User: The target is Veg protein from Bacillota, with this sequence: MAGKEVLATIREDLEARVGQKVRLRANRGRKKILEKTGILEKTYPNIFVIRLEESRSPERRISFSYTDVLTNTVELTIEGENGIKRLGTRG

The starting minibinder is: SNKEIIKALAIMLKQMPETLKKFKKEIKKGKDSSDELKELFKDFKENYKKTKKKYKEYLKEDS

Modelled complex:
Amino acid sequence: MAGKEVLATIREDLEARVGQKVRLRANRGRKKILEKTGILEKTYPNIFVIRLEESRSPERRISFSYTDVLTNTVELTIEGENGIKRLGTRG
Amino acid sequence: SNKEIIKALAIMLKQMPETLKKFKKEIKKGKDSSDELKELFKDFKENYKKTKKKYKEYLKEDS
């Protein structure tokens, strides 16, 4: 019950941002940190897809689960009208 | 809380196989199945494995 609500909150926050430019910071394991910008391209019921902004074509796509946001495995931010805002978290 | 995270991970693991089946079905149906869609499917399978591993880690710490 509680887990379903928190997942729904994260999913809904990301669904509202489809098409927007995001910055991601993700732990890829082995102490590798991925820091990239991209477009939040699409959401599915349990994952979302980011099209990475790259200087070469084709641009790659990477996916994460909503639990990756919940556990801080990936941090997503956007540049809002009034500054930088984290997605899928409180405030 | 860890209990909330554990519940969320369990729910996610229950749902992810259905999404995998849908991706596999769409790849088989598409005559334009691109390398990008196949790579996304592989990435999603890796996400499933990582999610399962994280779930086990949280259960271990909580016991």

Model: All structures and outcomes here are computed predictions, not measurements.

User: With the starting binder as the template, what do p.Leu9Ala and p.Glu36Asp do together?

Model: Predicted binding is much weaker. In the template, Leu9 on the first helix rests against target Thr67, and Glu36 on the second forms a salt bridge with target Arg61. Alanine removes most of the leucine's nonpolar surface, while aspartate keeps the charge but shortens its reach. The design cannot be placed reliably on the target, and either replacement could be responsible.

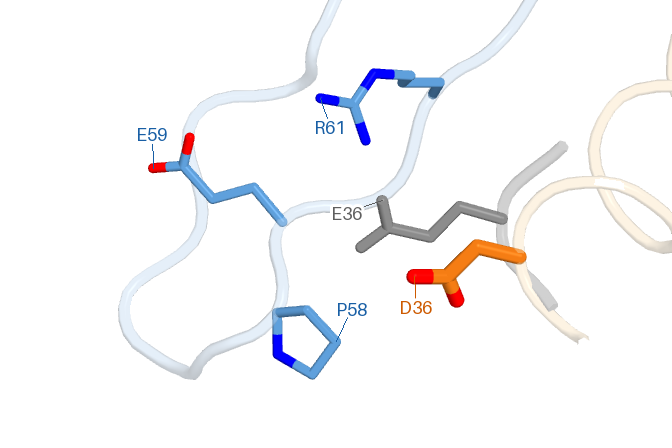
The p.Glu36Asp design is overlaid on the template's pose, with the old side chain gray, the new one orange, and target Pro58, Glu59 and Arg61 blue. Throughout, dashed lines are the polar contacts of just the one model drawn; the description keeps to bonds found in a majority of the models.

User: What about p.Gln15Asn with p.Tyr58Met?

Model: The pair is predicted to impair binding. Binder Gln15 only grazes target Asn46, whereas binder Tyr58, late in the second helix, lies against target Thr71. Trading that flat ring for a flexible chain may cost packing, but the new binding arrangement is too uncertain to tell.

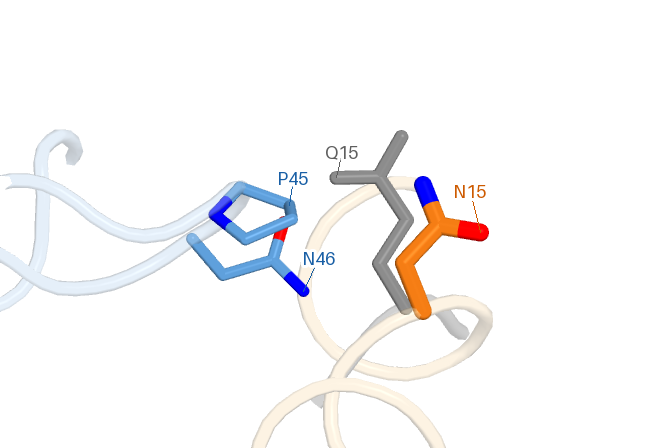
The replacement p.Gln15Asn is shown beside target Pro45 and Asn46.

User: How does p.Lys54Thr fare alone?

Model: Predicted binding is stronger, and this design becomes the template. Binder Lys54 touches target Thr71 and hydrogen-bonds to target Thr73, while the shorter threonine hardly reaches Thr71, so the benefit probably arises elsewhere. Binder Leu40 now meets target Tyr44, and binder Asp43 gains a salt bridge to target Arg61 and packing against target Ser63. These may outweigh the contacts that binder Glu4 and Phe23 lose.

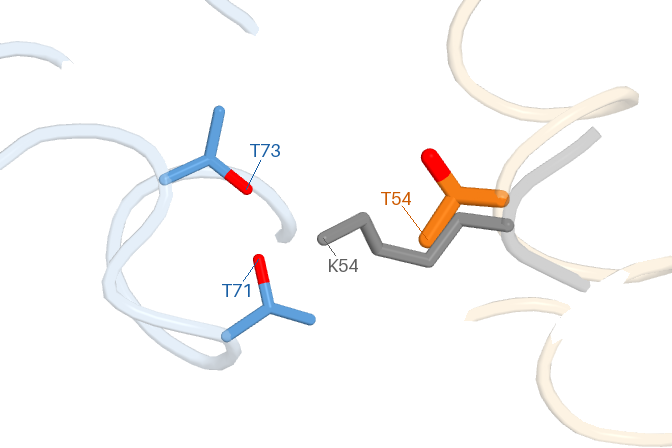
The replacement p.Lys54Thr is shown with target Thr71 and Thr73.

User: What happens with p.Glu39Phe, p.Phe44Ile and p.Lys50Val?

Model: Predicted binding is about the same, so the template stays. Binder Phe39 finds target Pro58 and Glu59, while binder Ile44 keeps the old ring's contact with target Ile47 but not Asn46. Valine at binder position 50 removes a positive charge near target Arg28. The binder also shifts, losing its Asp43 salt bridge to target Arg61 among other contacts, so gains and losses may cancel.

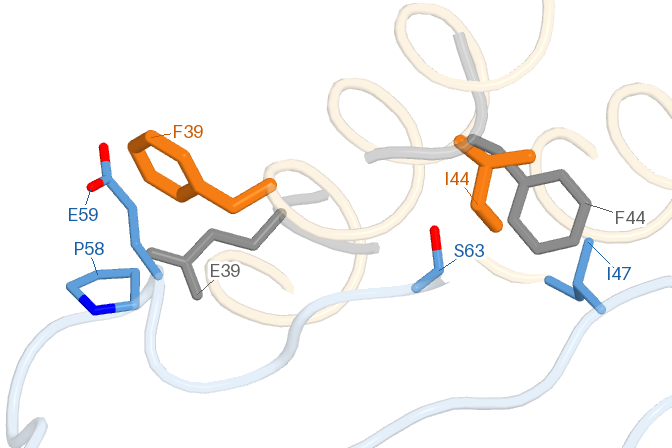
The replacements p.Phe44Ile and p.Glu39Phe appear near target Ile47, Pro58, Glu59 and Ser63, with the old binder overlaid on the new pose.

User: And p.Met16Asn with p.Lys50Tyr?

Model: They are predicted to destabilize the complex greatly. Binder Met16 lies against target Asn46, but the shorter, polar asparagine finds no lasting partner. Binder Tyr50 swaps a like-charge encounter for packing against target Arg28, Gly29 and Thr73. However, the binder moves, and its Met12 and Leu40 lose target Tyr66 and Tyr44, respectively. Either replacement might drive that movement.

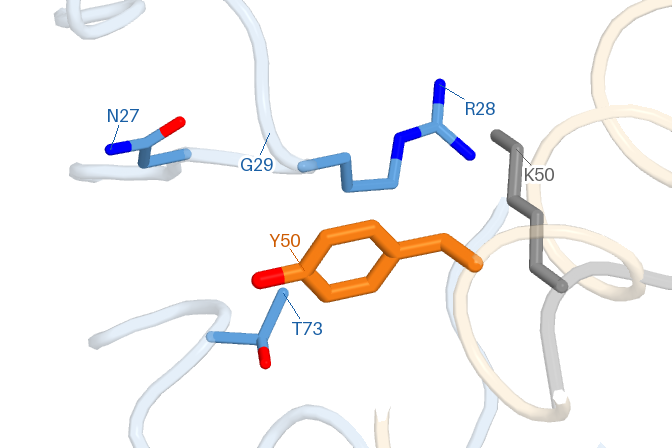
Target Asn27, Arg28, Gly29 and Thr73 are drawn around p.Lys50Tyr.

User: What do p.Thr19Ile and p.Leu40Trp give?

Model: They give weaker predicted binding. Isoleucine lacks the hydroxyl with which binder Thr19 can hydrogen-bond to target Asn46, and it leans on target Pro45 instead. Binder Trp40 contacts target Tyr44, as the leucine does. The lost bond or the added bulk may be the cost, despite new links from binder Glu36 to target Lys42 and Tyr44.

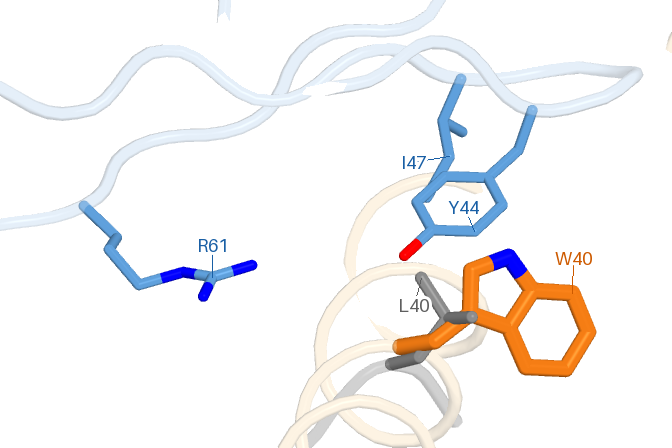
The replacement p.Leu40Trp is shown with target Tyr44, Ile47 and Arg61.

User: How about p.Glu4Ile, p.Leu9Phe and p.Asn47Gln?

Model: This design is predicted to impair binding. Binder position 4 stays marginal, and binder Phe9 keeps target Thr67 while adding Thr71. Binder Asn47 sits against target Ile47 and Phe64 and hydrogen-bonds to target Ser63 and the Ser65 backbone. The longer glutamine has only Phe64 and a bond to the Ser63 backbone. That suggests a poorer fit to this strand, though the replacement is not isolated.

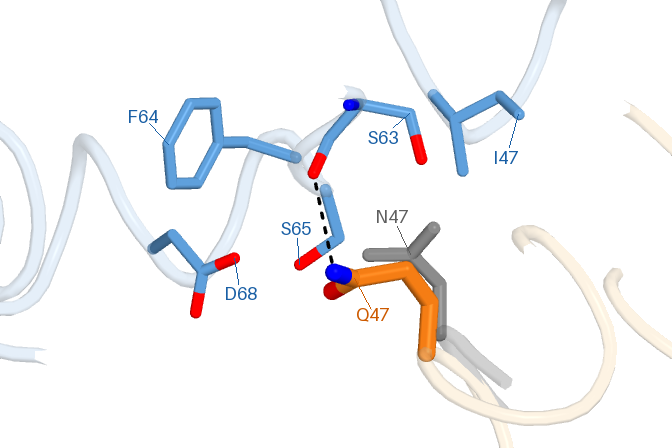
The replacement p.Asn47Gln appears with target Ile47, Ser63, Phe64, Ser65 and Asp68.

User: And if p.Asn47Ser comes with p.Tyr58Gln?

Model: Predicted binding is far weaker, with no dependable placement of the binder. Serine may be too short to reproduce binder Asn47's bonds along the target strand, and glutamine lacks the ring that binder Tyr58 offers target Thr71. Their separate costs are unknown.

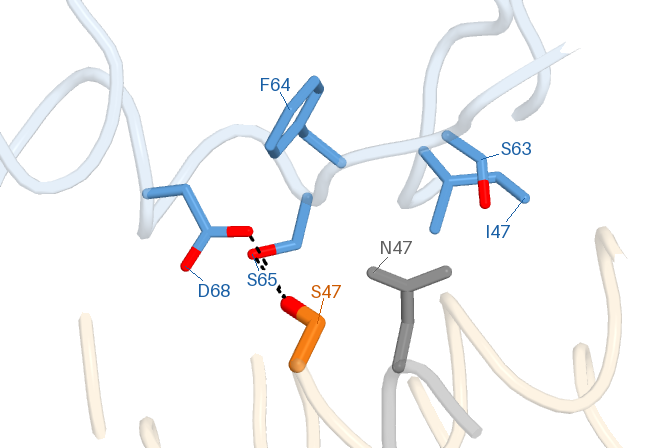
Target Ile47, Ser63, Phe64, Ser65 and Asp68 are drawn around p.Asn47Ser.

User: What follows from p.Leu40Val, p.Lys50Asn and p.Tyr58Ile?

Model: Together they are predicted to destabilize the complex severely, leaving its geometry uncertain. Asparagine removes the binder's like charge near target Arg28, which should be harmless in principle. The smaller, beta-branched residues at binder positions 40 and 58, however, may cover target Tyr44 and Thr71 poorly.

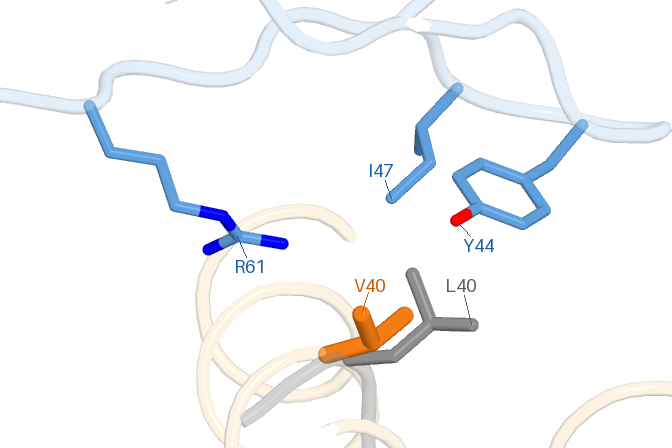
The p.Leu40Val design is overlaid on the template's pose beside target Tyr44, Ile47 and Arg61.

User: What does p.Thr19Ser do by itself?

Model: Predicted binding is essentially unchanged, and the template keeps threonine. Binder Ser19 preserves the hydrogen bond to target Asn46, which suggests that the hydroxyl is the useful part and threonine's methyl group adds little.

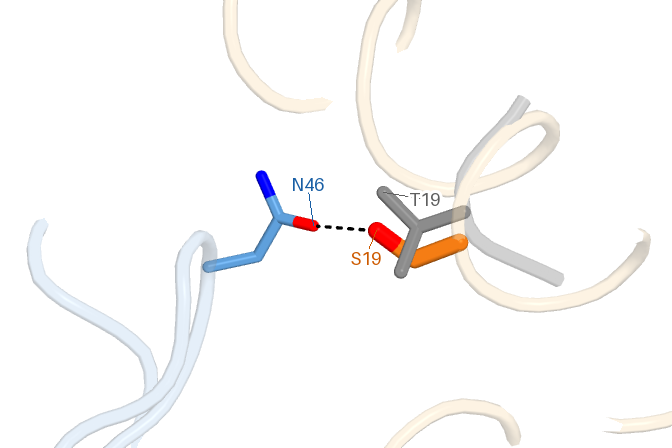
The replacement p.Thr19Ser is shown beside target Asn46.

User: What about p.Asp43Ser with p.Tyr58Leu?

Model: These are predicted to impair binding greatly. Binder Asp43 pairs with target Arg61 and touches target Ser63, and neutral serine cannot form that salt bridge. Leucine is hydrophobic but cannot copy the tyrosine's flat face against target Thr71. Both losses are plausible causes, although the new contacts cannot be assigned with confidence.

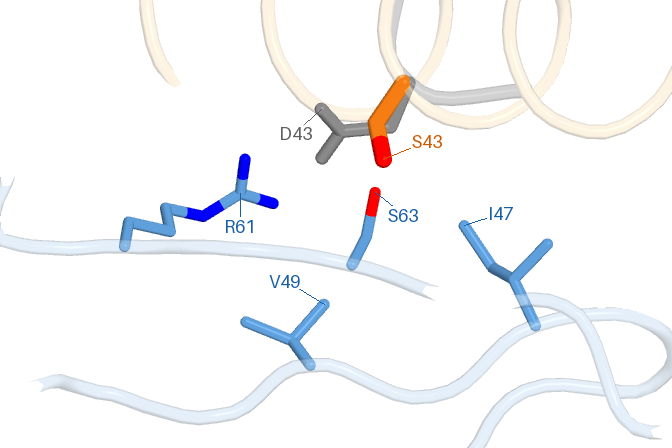
The p.Asp43Ser design is overlaid on the template's pose near target Ile47, Val49, Arg61 and Ser63.

User: How do p.Glu4Leu, p.Leu9Ala and p.Leu40Ala fare?

Model: Predicted binding is much weaker, and no trustworthy arrangement emerges. Binder Glu4 only skims the target's first helix, but binder Leu9 and Leu40 cover target Thr67 and Tyr44. Cutting both back to alanine probably strips nonpolar packing from both binder helices at once.

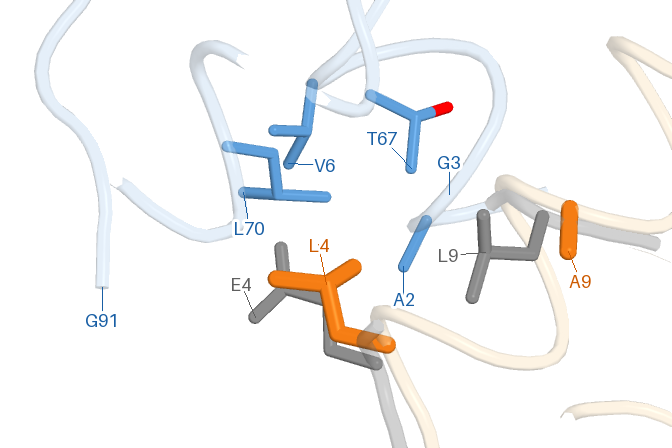
The replacements p.Glu4Leu and p.Leu9Ala appear with target Ala2, Gly3, Val6, Thr67, Leu70 and Gly91.

User: What happens with p.Glu4Thr and p.Asn47His?

Model: They are predicted to stabilize the complex, and both join Thr54 in the template. Binder Thr4 settles against target Ala2 and Val6, which glutamate only brushes. Binder His47 keeps target Ile47 and Phe64 and hydrogen-bonds to both the side chain and backbone of target Ser63, giving up the Ser65 bond. A polar ring may suit this partly nonpolar patch, though either replacement could supply the gain. Nearby, binder Glu36 takes over target Arg61 from binder Asp43, and binder Phe23 and Leu40 add packing.

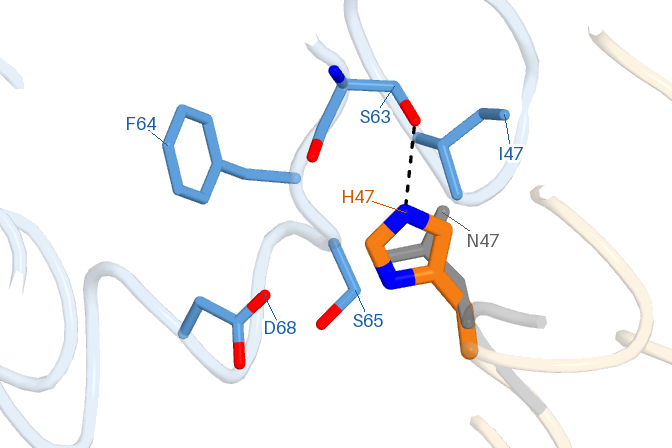
The replacement p.Asn47His is shown with target Ile47, Ser63, Phe64, Ser65 and Asp68.

User: And p.Met12Leu alone?

Model: Predicted binding is weaker. Binder Met12, in the first helix, reaches among target Leu7, Asn46, Tyr66 and Thr67, whereas leucine retains only Leu7 and Tyr66. Both residues are hydrophobic, so methionine's longer, unbranched chain is probably what lets it span this site.

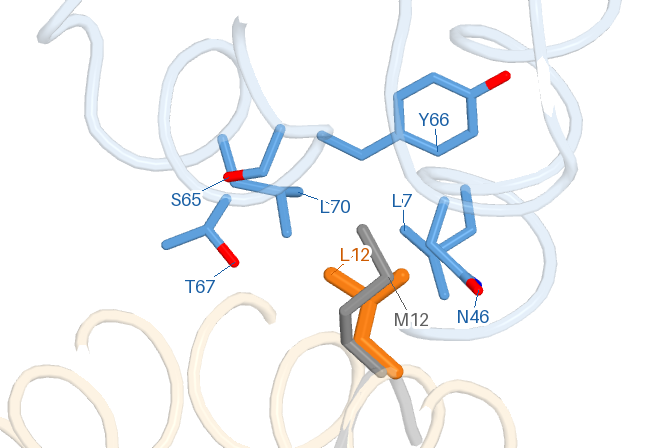
Target Leu7, Asn46, Ser65, Tyr66, Thr67 and Leu70 are drawn around p.Met12Leu.

User: What is the effect of p.Phe23Tyr?

Model: Predicted binding holds about level, and the template stays. Binder Phe23 rests on target Tyr44, while the new tyrosine only brushes it and target Pro45. Binder Asp43 gains a hydrogen bond to target Ser63. Either that compensates, or close ring packing here matters little.

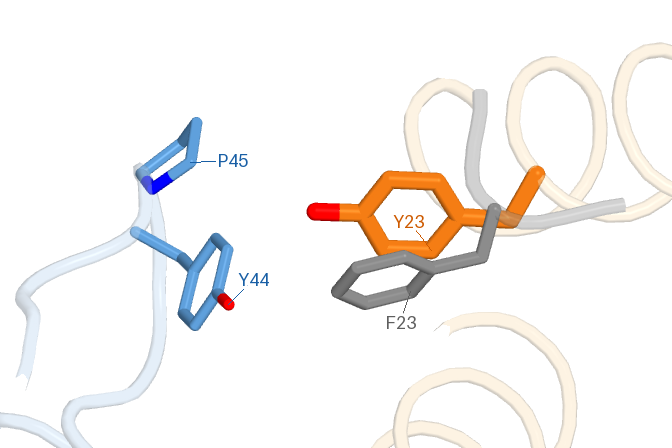
The replacement p.Phe23Tyr appears beside target Tyr44 and Pro45.

User: How about p.Gln15Gly with p.Thr19Ser?

Model: The combination is predicted to destabilize the complex. In this template, binder Gln15 and Thr19 both hydrogen-bond to target Asn46. Serine keeps its bond, but glycine loses the other and may also loosen the helix. Since p.Thr19Ser alone is neutral in the previous template, glycine is the likelier cause.

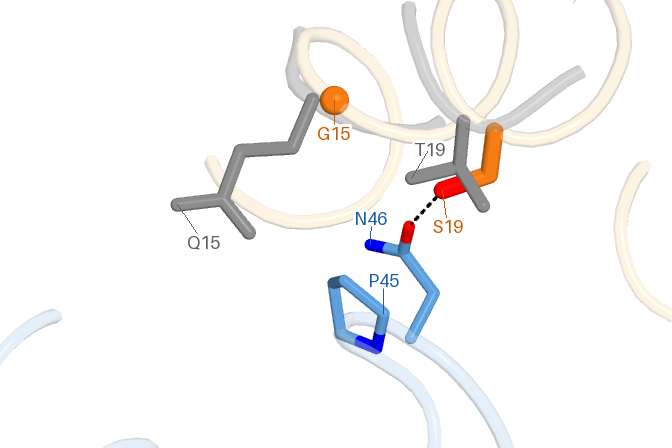
The replacements p.Thr19Ser and p.Gln15Gly are shown with target Pro45 and Asn46.

User: What does p.Glu36Asp do on its own?

Model: It leaves predicted binding much the same and is not carried forward. Binder Asp36 still forms the salt bridge to target Arg61, although binder Met12 loses target Tyr66. This points to p.Leu9Ala as the main liability in the first design, with the caution that the templates differ.

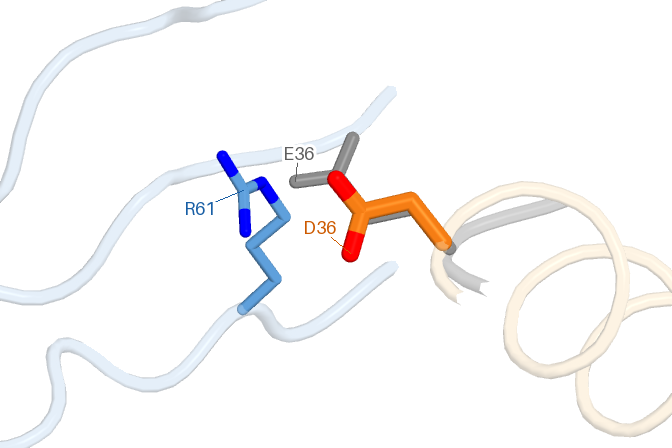
The replacement p.Glu36Asp is shown beside target Arg61.

User: And p.Leu9Lys?

Model: It is predicted to impair binding. Binder Lys9 still touches target Thr67, so that contact alone does not explain the result. Placing a charge where leucine offers a nonpolar surface may be costly, and binder Thr4 and Leu40 also lose target Ala2 and Ile47, respectively.

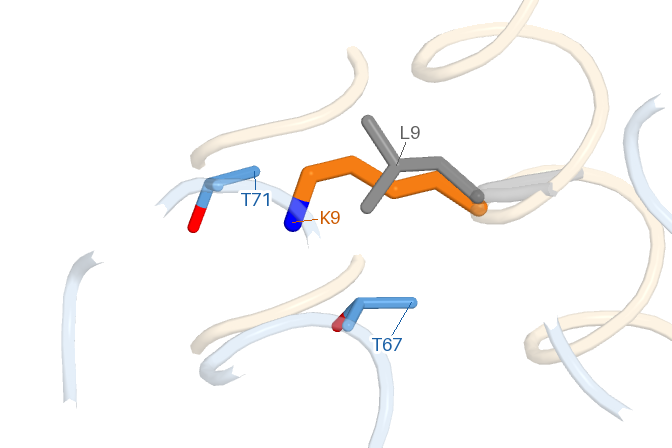
The replacement p.Leu9Lys appears with target Thr67 and Thr71.

User: What do p.Thr19Ser, p.Phe23Tyr and p.Phe44Thr do together?

Model: Predicted binding is stronger, making this design the template. Binder Ser19 keeps the bond to target Asn46. Binder Tyr23 only grazes target Tyr44, and binder Thr44 only grazes target Asn46 and Ile47, where the phenylalanines pack closely. Binder Glu36 leaves target Arg61 for a salt bridge with target Lys42 and a hydrogen bond to target Tyr44, while binder Gln15 loses its bond to target Asn46. The first two replacements are each neutral alone, so p.Phe44Thr or the combination may let the helices settle more favorably.

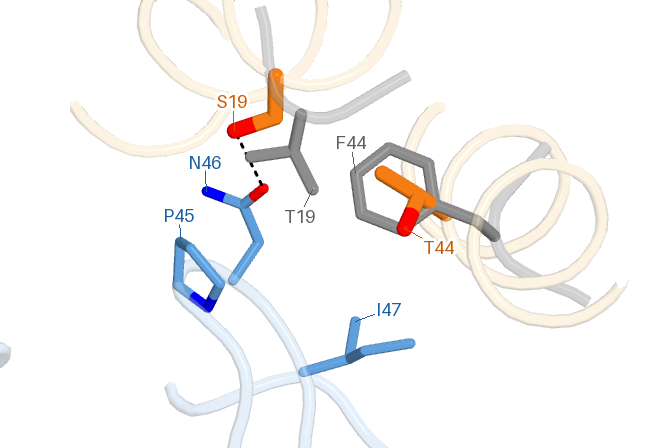
The replacements p.Thr19Ser and p.Phe44Thr are shown with target Pro45, Asn46 and Ile47.

User: Which design is best overall, and what does this target want from a binder?

Model: The best design by prediction is: SNKTIIKALAIMLKQMPESLKKYKKEIKKGKDSSDELKELFKDTKEHYKKTKKTYKEYLKEDS

It carries p.Glu4Thr, p.Thr19Ser, p.Phe23Tyr, p.Phe44Thr, p.Asn47His and p.Lys54Thr. Its predicted binding is far stronger than the starting binder's, and its interface is modelled with confidence.

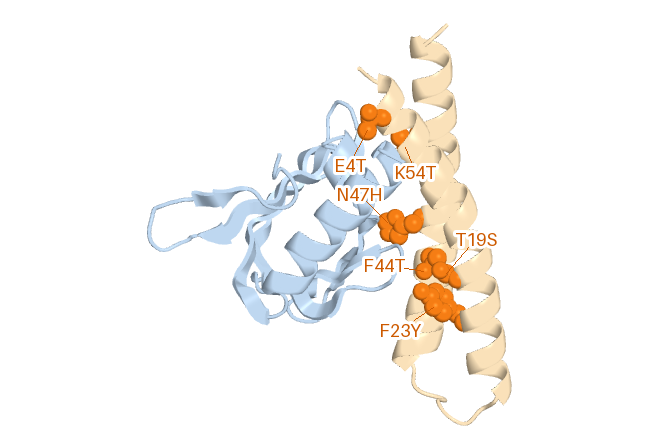
The whole final complex shows the target in pale blue and the binder in pale orange, with side chains that differ from the start as orange spheres.

On the binder's first helix, the predictions favor a nonpolar face of Ile5, Ala8, Leu9, Ile11 and Met12 against the target helices bearing Leu7, Thr67 and Leu70. Single replacements support methionine over leucine at position 12 and leucine over lysine at 9. Farther along, target Asn46 is served by binder Met16 and a small hydroxyl side chain at 19.

On the second helix, they favor acidic residues at binder positions 36 and 43 facing target Lys42 and Arg61, with a replaceable Glu39 alongside. They also favor binder Leu40 against target Tyr44 and Ile47, binder His47 beside target Ser63 and Phe64, and binder Tyr58 on target Thr71. Threonine is preferred to lysine at binder position 54 and, in combination, suits 4 and 44.

The predictions argue against shrinking binder Leu9 or Leu40, putting glycine at 15, losing the hydroxyl at 19, or replacing Met16 or Tyr58. Those warnings come from designs with several replacements, so each position's share remains an inference.